# Shaping a minibinder against a putative phage head-tail adaptor

The target was a putative phage head-tail adaptor from Peptoniphilaceae: MFTEIITLLKKVKTIDEYGDTKITYEKKEVFGRLDRVYFSEALQAMSQGFENQFRFTLSDYYDYQKEEELIFDDEKYRIINTQRKGTSIELNCIKGID

The starting design was an 84-residue helical minibinder: SHNFSEEELQQLKQIAQQLIQALQRQGDDSEEPRRIIKNLRKLAERNDADTLHRYLVYQLEQLLEESDDEEFRQKLQQLREAVQ

This is the structural model for those sequences.
């Protein structure tokens, strides 16, 4: 059951009227669930500990379009890797420092 | 995204409140209904009609697939028709 609301953040680069690169973020609310903390020795080394590792499963694989960050419960996460699970997708994340 | 009128937003909020009440009447202490109730309240408070509409449609379908309680199912079907 996917009861949670997850906001995917897509970085969008555009060229403004002066030729400069402008970075904005497109937000997309999708549905999913928080799985318990993911343990991997490789992710542990990257995250400097277990308490920052989180796995989110999205209800629909096609909702994921290679976004690099998400917001859940007003906190920002960096998406490190993904794995398709049938019609859903798992996002392995580190709770992020901006 | 759809442009929802203020009248349509208020209708979605009424549907959300009825779903909250139906979930509370089930007396299920598990995490699932508590999370749905929390998120319904959060979306209604934000006035995010598009997300609230999509969330209601999704959760009503999932609850209908999983519930065996006839009275609860009848209420869920009523709400599903109202949200369309």
């Amino acid at each position: 059951m996917f009861t949670e609301i997850i906001t995917l953040l897509k970085k969008v680069k555009t060229i403004d009227e002066y030729g400069d690169t402008k970075i904005t973020y497109e937000k997309k609310e999708v549905f999913g669930r928080l799985d318990r903390v993911y343990f991997s020795e490789a992710l542990q080394a990257m995250s400097q500990g277990f308490e920052n590792q989180f796995r989110f499963t999205l209800s629909d694989y096609y909702d994921y379009q290679k976004e690099e960050e998400l917001i859940f419960d007003d906190e920002k996460y960096r998406i490190i890797n993904t794995q398709r699970k049938g019609t859903s997708i798992e996002l392995n994340c580190i709770k992020g420092i901006d | 995204s759809h442009n929802f009128s203020e009248e349509e937003l208020q209708q979605l909020k009424q549907i959300a409140q009825q779903l909250i009440q139906a979930l509370q009447r089930q007396g299920d202490d598990s995490e699932e209904p508590r999370r749905i109730i929390k998120n319904l309240r959060k979306l209604a408070e934000r006035n995010d009609a598009d997300t609230l509409h999509r969330y209601l449609v999704y959760q009503l379908e999932q609850l209908l697939e999983e519930s065996d309680d006839e009275e609860f199912r009848q209420k869920l079907q009523q709400l599903r028709e109202a949200v369309q």

The site comprised target strand residues T3, E4, I5, E29, V30, F31 and F72, and target loop residues M1, F2, S59, D73 and D74. The binder faced this mix of hydrophobic, polar and acidic groups with helices 2 and 3. Below, target residues are always labelled as such, and all others belong to the binder.

Every structure and binding outcome here was computed by a model, and none was measured experimentally.

## Design 1

The starting design, as the current lead, received I36->N, N39->F, Y55->A and Y58->A. I36 had rested on target T3, and Y58 on target F2, F31 and S59. N39 and Y55 had both hydrogen-bonded to the target T3 backbone and touched target I5. N39 also bonded to target E4, while Y55 lay against target T3 and F31.

The modelled interaction became far weaker, and the binder could not be placed reliably. Removing aromatic rings and hydrogen-bonding groups together probably left too little to anchor it.

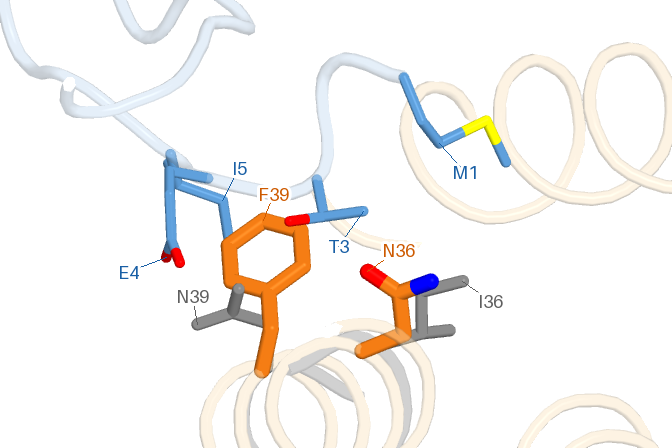
N39->F and I36->N overlaid on the earlier pose, with old side chains gray, new ones orange, and target M1, T3, E4 and I5 blue. Dashes in these pictures mark polar contacts in a single prediction; a bond that most other predictions lack is treated as absent in the text.

## Design 2

R35->W replaced a helix 2 arginine that lay against target E4 and formed a salt bridge with it.

By the model, this design was less likely to bind, and it was set aside. The tryptophan touched target E4 and F72 and hydrogen-bonded to target E4, while N39 lost its own bond to that glutamate. E32 gained contact with target T3. The added packing apparently did not repay the lost charge pairing.

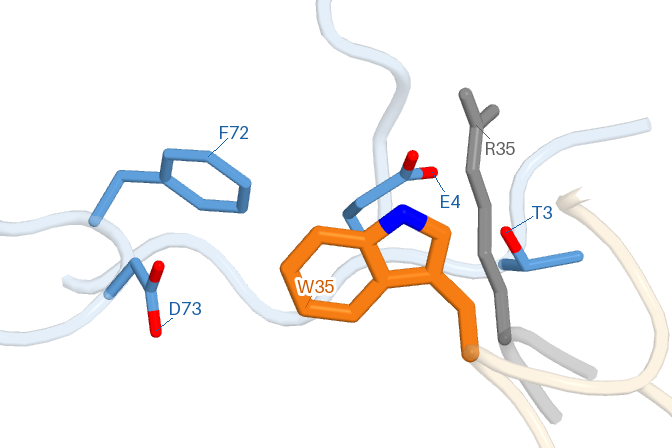
R35->W with target T3, E4, F72 and D73.

## Design 3

Y58->V shortened a helix 3 side chain that spanned target F2, F31 and S59.

The modelled interaction was about as strong as before, so the current lead stayed. Valine reached only target F31, but Q62 now touched target F2 and bonded to its backbone. T51 shifted from target E29 to target F31, and N39 lost its bond to target E4. These gains and losses may have cancelled.

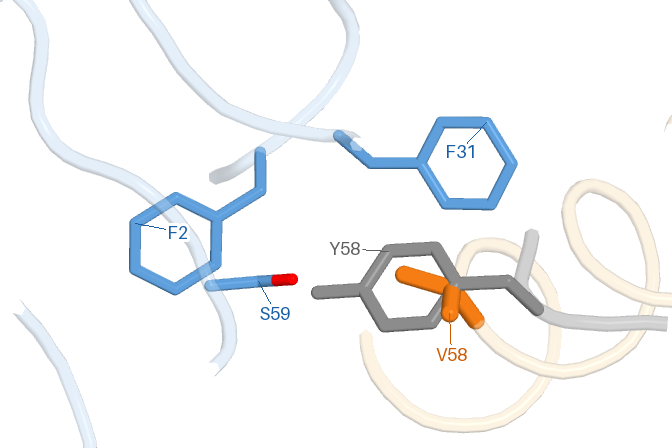
Y58->V with target F2, F31 and S59.

## Design 4

This design combined K42->E, R54->L, Q62->F and L63->M. On helix 2, K42 had grazed target D73. On helix 3, R54 had bonded to the target E29 backbone and leaned on target F31, while Q62 and L63 touched target M1.

Binding became far less likely by the model, which found no dependable arrangement. Losing the arginine's hydrogen bond or placing a glutamate near target D73 could have contributed.

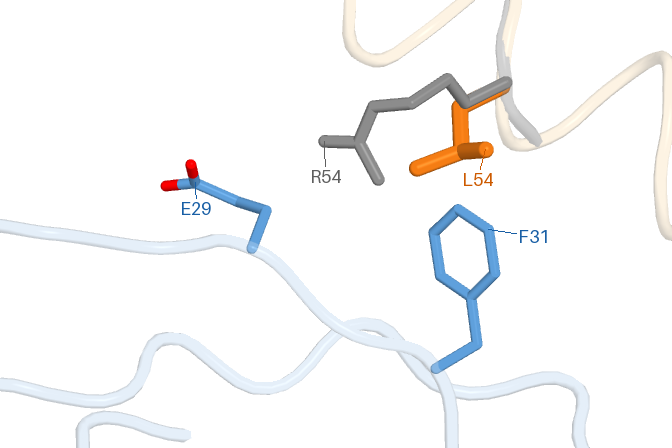
R54->L overlaid on the earlier pose, with target E29 and F31.

## Design 5

E32->L, D48->N and A82->P came together. E32 on helix 2 had touched target M1, and loop residue D48 had sat near the similarly charged target E29. A82 on helix 4 had no lasting target contact.

The modelled interaction grew stronger, and this became the current lead. L32 still met target M1, N48 brushed target E29, and P82 stayed out of the interface. Leucine plausibly suited methionine better, and the neutral amide may have relieved repulsion, but neither effect was isolated.

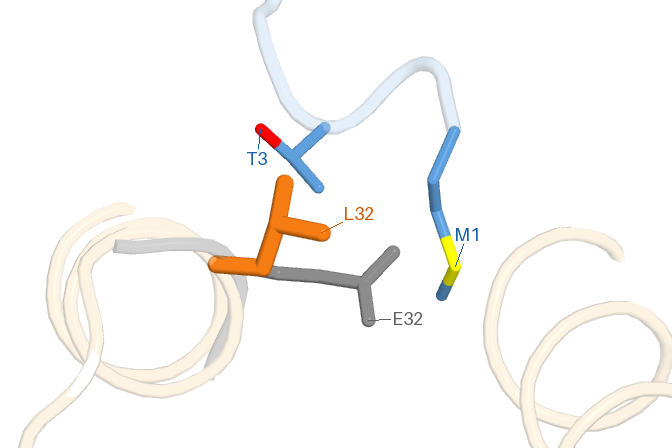
E32->L with target M1 and T3.

## Design 6

The substitutions were N39->Y, L43->I, R54->K and Q59->S. N39, R54 and Q59 had hydrogen-bonded to the backbone at target T3, E29 and F2, respectively. L43 on helix 2 had touched target I5.

The model judged the design far less likely to bind and gave it no trustworthy position. Backbone hydrogen bonds demand precise reach, so even chemically similar replacements may have fallen short.

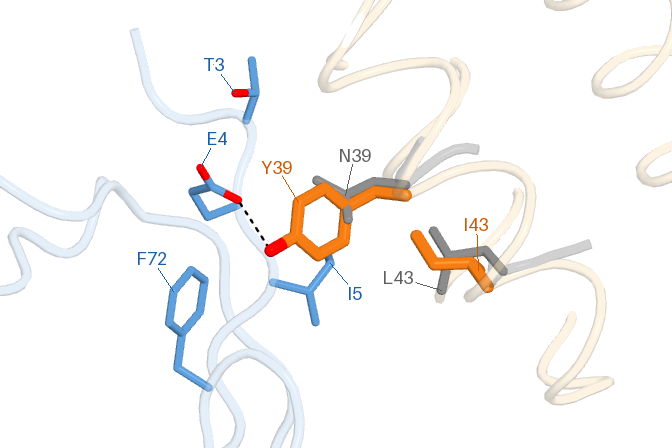
N39->Y and L43->I with target T3, E4, I5 and F72.

## Design 7

Next came L32->I, T51->S, Y55->I and Q62->I. L32 and Q62 had touched target M1, and T51 on helix 3 had hydrogen-bonded to target E29. Y55 had bonded to the target T3 backbone while covering target T3, I5 and F31.

The modelled interaction weakened sharply, leaving the new contacts uncertain. Isoleucine could supply neither tyrosine's ring nor its hydroxyl, one plausible cause among several.

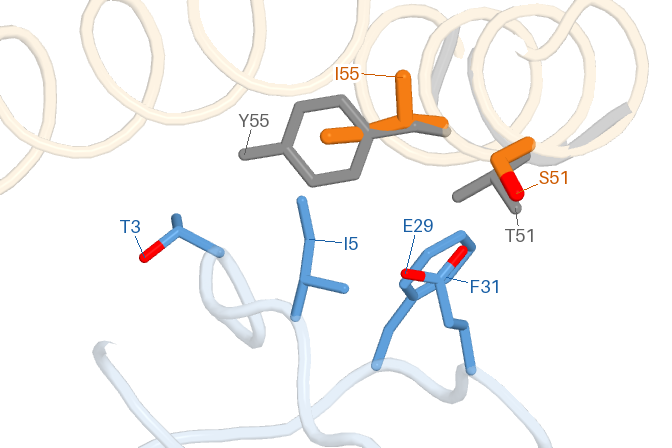
Y55->I and T51->S overlaid on the earlier pose, with target T3, I5, E29 and F31.

## Design 8

R54->L was made alone, replacing the arginine that bonded to the target E29 backbone and lay against target F31.

The design was far less likely to bind, by the model, and had no reliable placement. Arginine probably mattered because it joined a long packing surface to a hydrogen-bonding tip, which leucine lacked. This substitution could by itself have accounted for design 4.

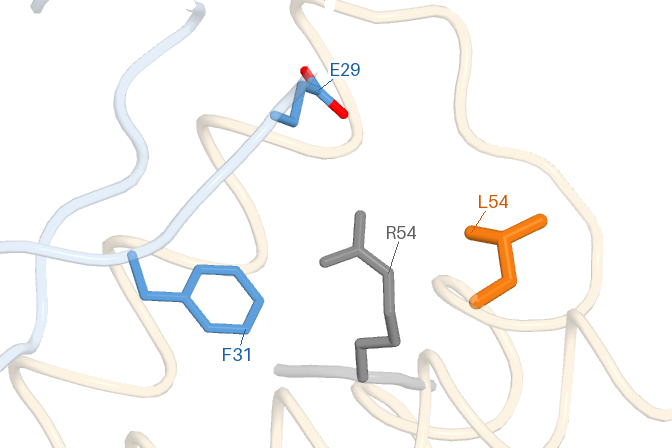
R54->L overlaid on the earlier pose, beside target E29 and F31.

## Design 9

This design carried K42->R, T51->I and E66->D. K42 had only skimmed target D73, as E66 on helix 3 had target M1. T51 had both touched and hydrogen-bonded to target E29.

A much weaker modelled interaction followed, with no settled pose. Isoleucine may have crowded target E29 while denying it a hydroxyl partner, although the charge-preserving substitutions could not be cleared of blame.

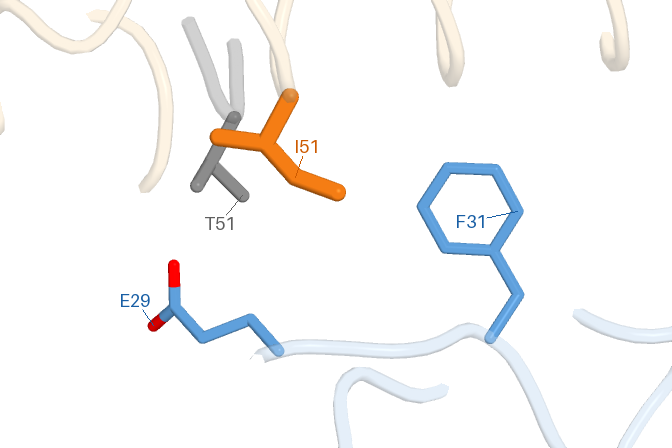
T51->I with target E29 and F31.

## Design 10

Y58->F removed the hydroxyl from the ring that contacted target F2, F31 and S59.

The model found this design more likely to bind, making it the current lead. F58 kept the same partners, and Q62 gained contact with target F2 and a bond to its backbone. Q62 had done likewise with valine at position 58, which suggested that losing the hydroxyl helped, with a net gain only when the ring's packing survived.

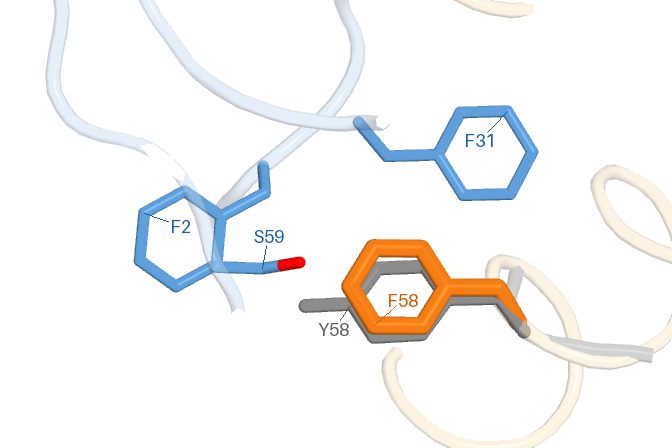
Y58->F with target F2, F31 and S59.

## Design 11

E6->A removed a charge from helix 1, at a position without steady target contact.

The modelled interaction was essentially unchanged, and the substitution was not kept. Alanine also made no steady contact, presumably being too far from the site to matter.

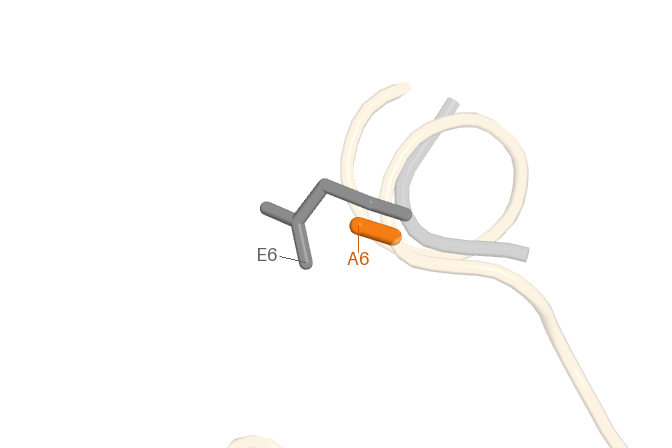
E6->A, with no target residue near enough to draw.

## Design 12

I36->H changed a helix 2 residue that rested on target T3.

By the model, binding was about equally likely, and the current lead stood. Histidine kept that contact, while R35 gained packing against target E4 and a salt bridge to target D73. The small, partly polar threonine seemed to accept either neighbour.

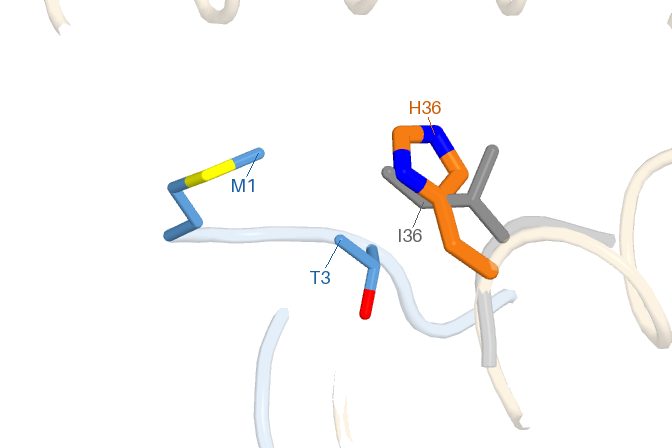
I36->H with target M1 and T3.

## Design 13

K38->R, R46->E, Y55->S and Q59->R were combined. On helix 2, K38 and R46 had formed salt bridges with target D73 and E29, respectively. Y55 and Q59 had held the backbone at target T3 and F2.

The modelled interaction got far weaker, and no convincing complex emerged. Possible causes included charge reversal beside target E29, loss of the tyrosine ring, and an arginine too long for glutamine's hydrogen bond.

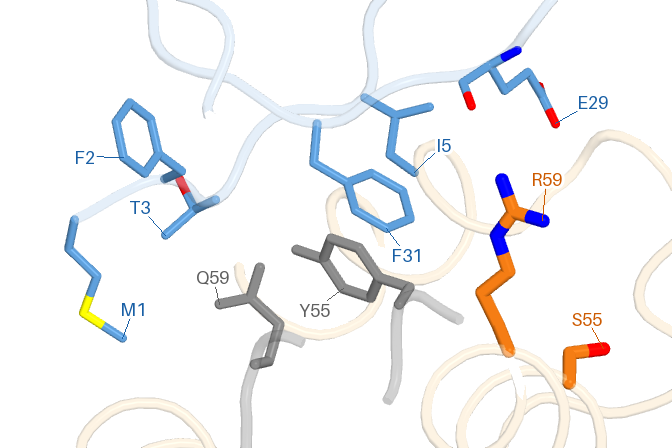
Y55->S and Q59->R overlaid on the earlier pose, with target M1, F2, T3, I5, E29 and F31.

## Design 14

Here the substitutions were N39->A, Y55->L, F58->L and Q62->M. N39 and Y55 had bonded to the target T3 backbone, and Q62 to that of target F2. F58 had covered target F2, F31 and S59.

This design was much less likely to bind, by the model, and its position was unresolved. The replacements were all nonpolar and non-aromatic, suggesting that hydrophobicity alone could not stand in for rings and directed hydrogen bonds.

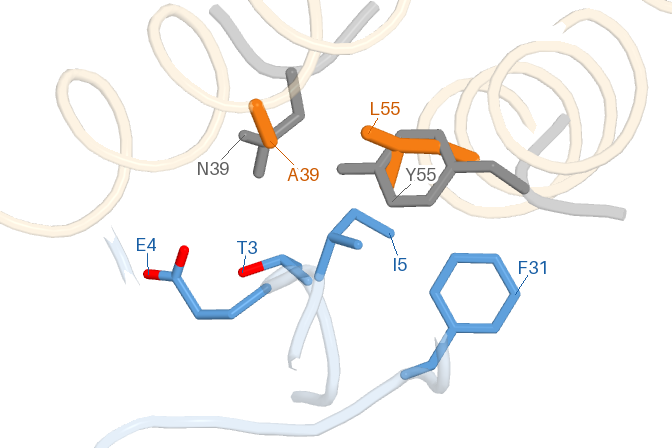
Y55->L and N39->A with target T3, E4, I5 and F31.

## Design 15

E7->Q neutralized a helix 1 residue that had no persistent target partner.

The modelled interaction held level, and the current lead was retained. Glutamine found no partner either, so this charge probably mattered little to the interface.

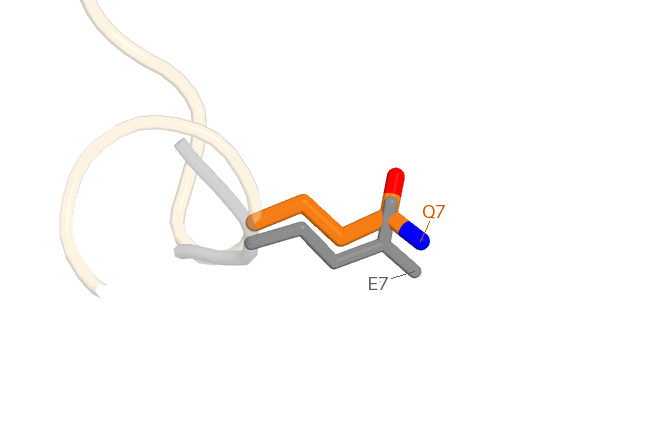
E7->Q, with no target residue near enough to draw.

## Design 16

This design brought together H2->Y in a loop, E6->A and R25->A in helix 1, and L32->V in helix 2. Only L32 had made steady contact, with target M1.

The modelled interaction strengthened, and all the substitutions passed into the current lead. V32 touched both target M1 and T3, R35 gained a salt bridge to target D73, and the other new residues stayed out of the interface. Valine's fit was a plausible contributor, but only E6->A had been tried alone, with no clear effect.

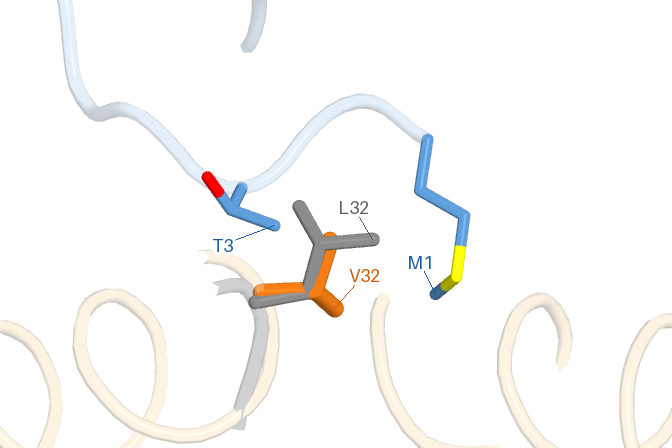
L32->V with target M1 and T3.

## Design 17

K38->H, Y55->F and Q59->I followed. K38 had by now only a glancing contact with target D73, while Y55 and Q59 had bonded to the backbone at target T3 and F2.

By the model, binding was far less likely, and the new contacts could not be established. Position 55 kept its ring, which pointed toward the lost backbone hydrogen bonds without singling out either.

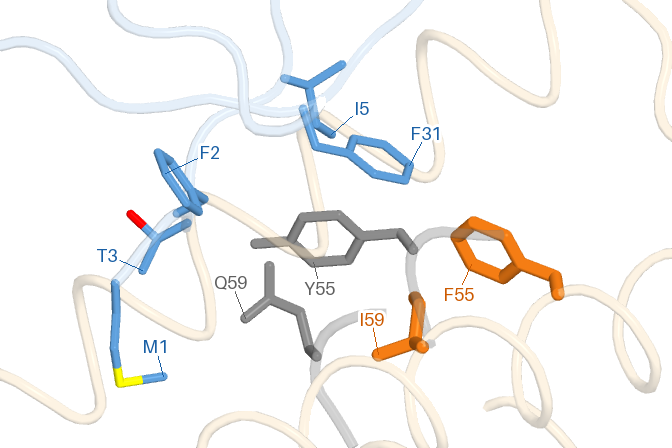
Y55->F and Q59->I overlaid on the earlier pose, with target M1, F2, T3, I5 and F31.

## Design 18

N39->G, L43->P, R54->L and F58->Y were made together. N39 had bonded to target T3 and E4 and, like L43, touched target I5. R54 had bonded to the target E29 backbone and shared target F31 with F58.

The modelled interaction became much weaker, with no credible placement. The design repeated the damaging R54->L and undid the gain at position 58. Glycine and proline may also have destabilized helix 2.

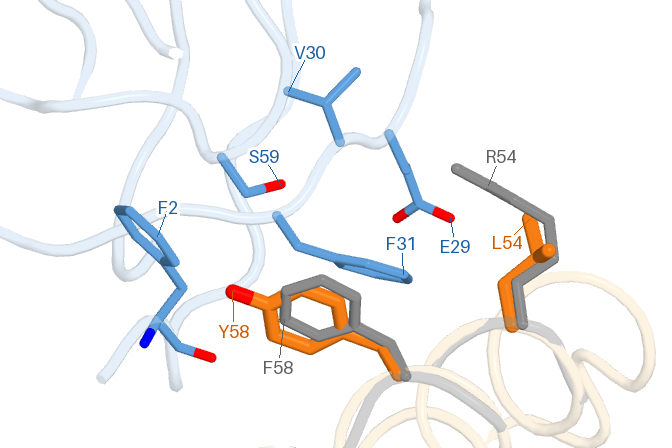
F58->Y and R54->L overlaid on the earlier pose, with target F2, E29, V30, F31 and S59.

## Design 19

The substitutions were R46->K in helix 2, L56->I and V57->I in helix 3, and E70->P in helix 4. Only R46 had engaged the target steadily, through a salt bridge with target E29.

The model rated the design about as likely to bind, so it was not adopted. None of the new residues made lasting contact, R35 lost its bridge to target D73, and T51 gained contact with target F31. The lost salt bridges appeared dispensable, or were offset by the new packing.

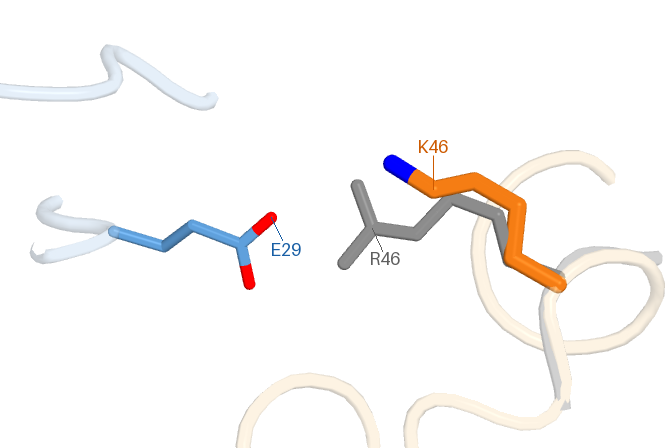
R46->K with target E29.

## The best design and what the target wants

Design 16 was the best overall and, by the model, far more likely to bind than the start. It carried H2->Y, E6->A, R25->A, E32->V, D48->N, Y58->F and A82->P, and its interface was predicted with confidence.

Its sequence was: SYNFSAEELQQLKQIAQQLIQALQAQGDDSEVPRRIIKNLRKLAERNNADTLHRYLVFQLEQLLEESDDEEFRQKLQQLREPVQ

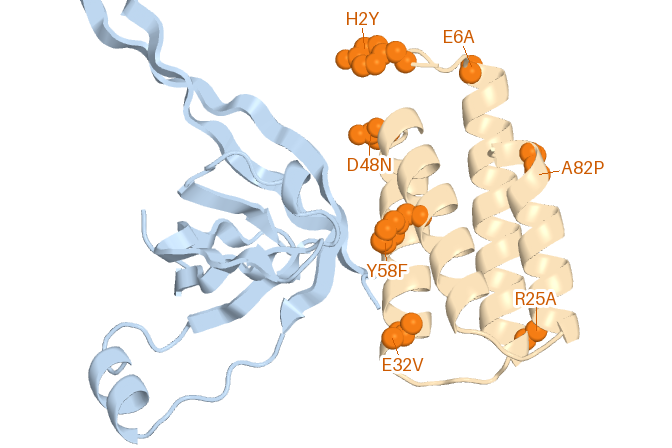
The whole final complex, with the target pale blue, the binder pale orange, and side chains that differ from the start as orange spheres.

The predictions favored hydrogen bonds to the target's backbone, surrounded by close packing. Arginine at position 54, reaching target E29 and F31, had the clearest individual support. N39 and Y55 held the backbone of target T3, and Q59 and Q62 that of target F2. Every design that replaced any of these fared far worse, although they were changed only in groups.

For packing, the model favored phenylalanine at position 58, against target F2 and F31. The improved designs also had leucine or valine at position 32 beside target M1, and retained L43 on target I5 and L63 on target M1. Near the target's acidic residues, arginine was preferred to tryptophan at position 35, while neutral, polar N48 and T51 had support only from grouped substitutions. Positions 6, 7, 36 and 46 tolerated some change.

The predictions argued against trading backbone hydrogen bonds for hydrophobic bulk and, more tentatively, against placing acids beside target E29 or helix-breaking residues within helix 2.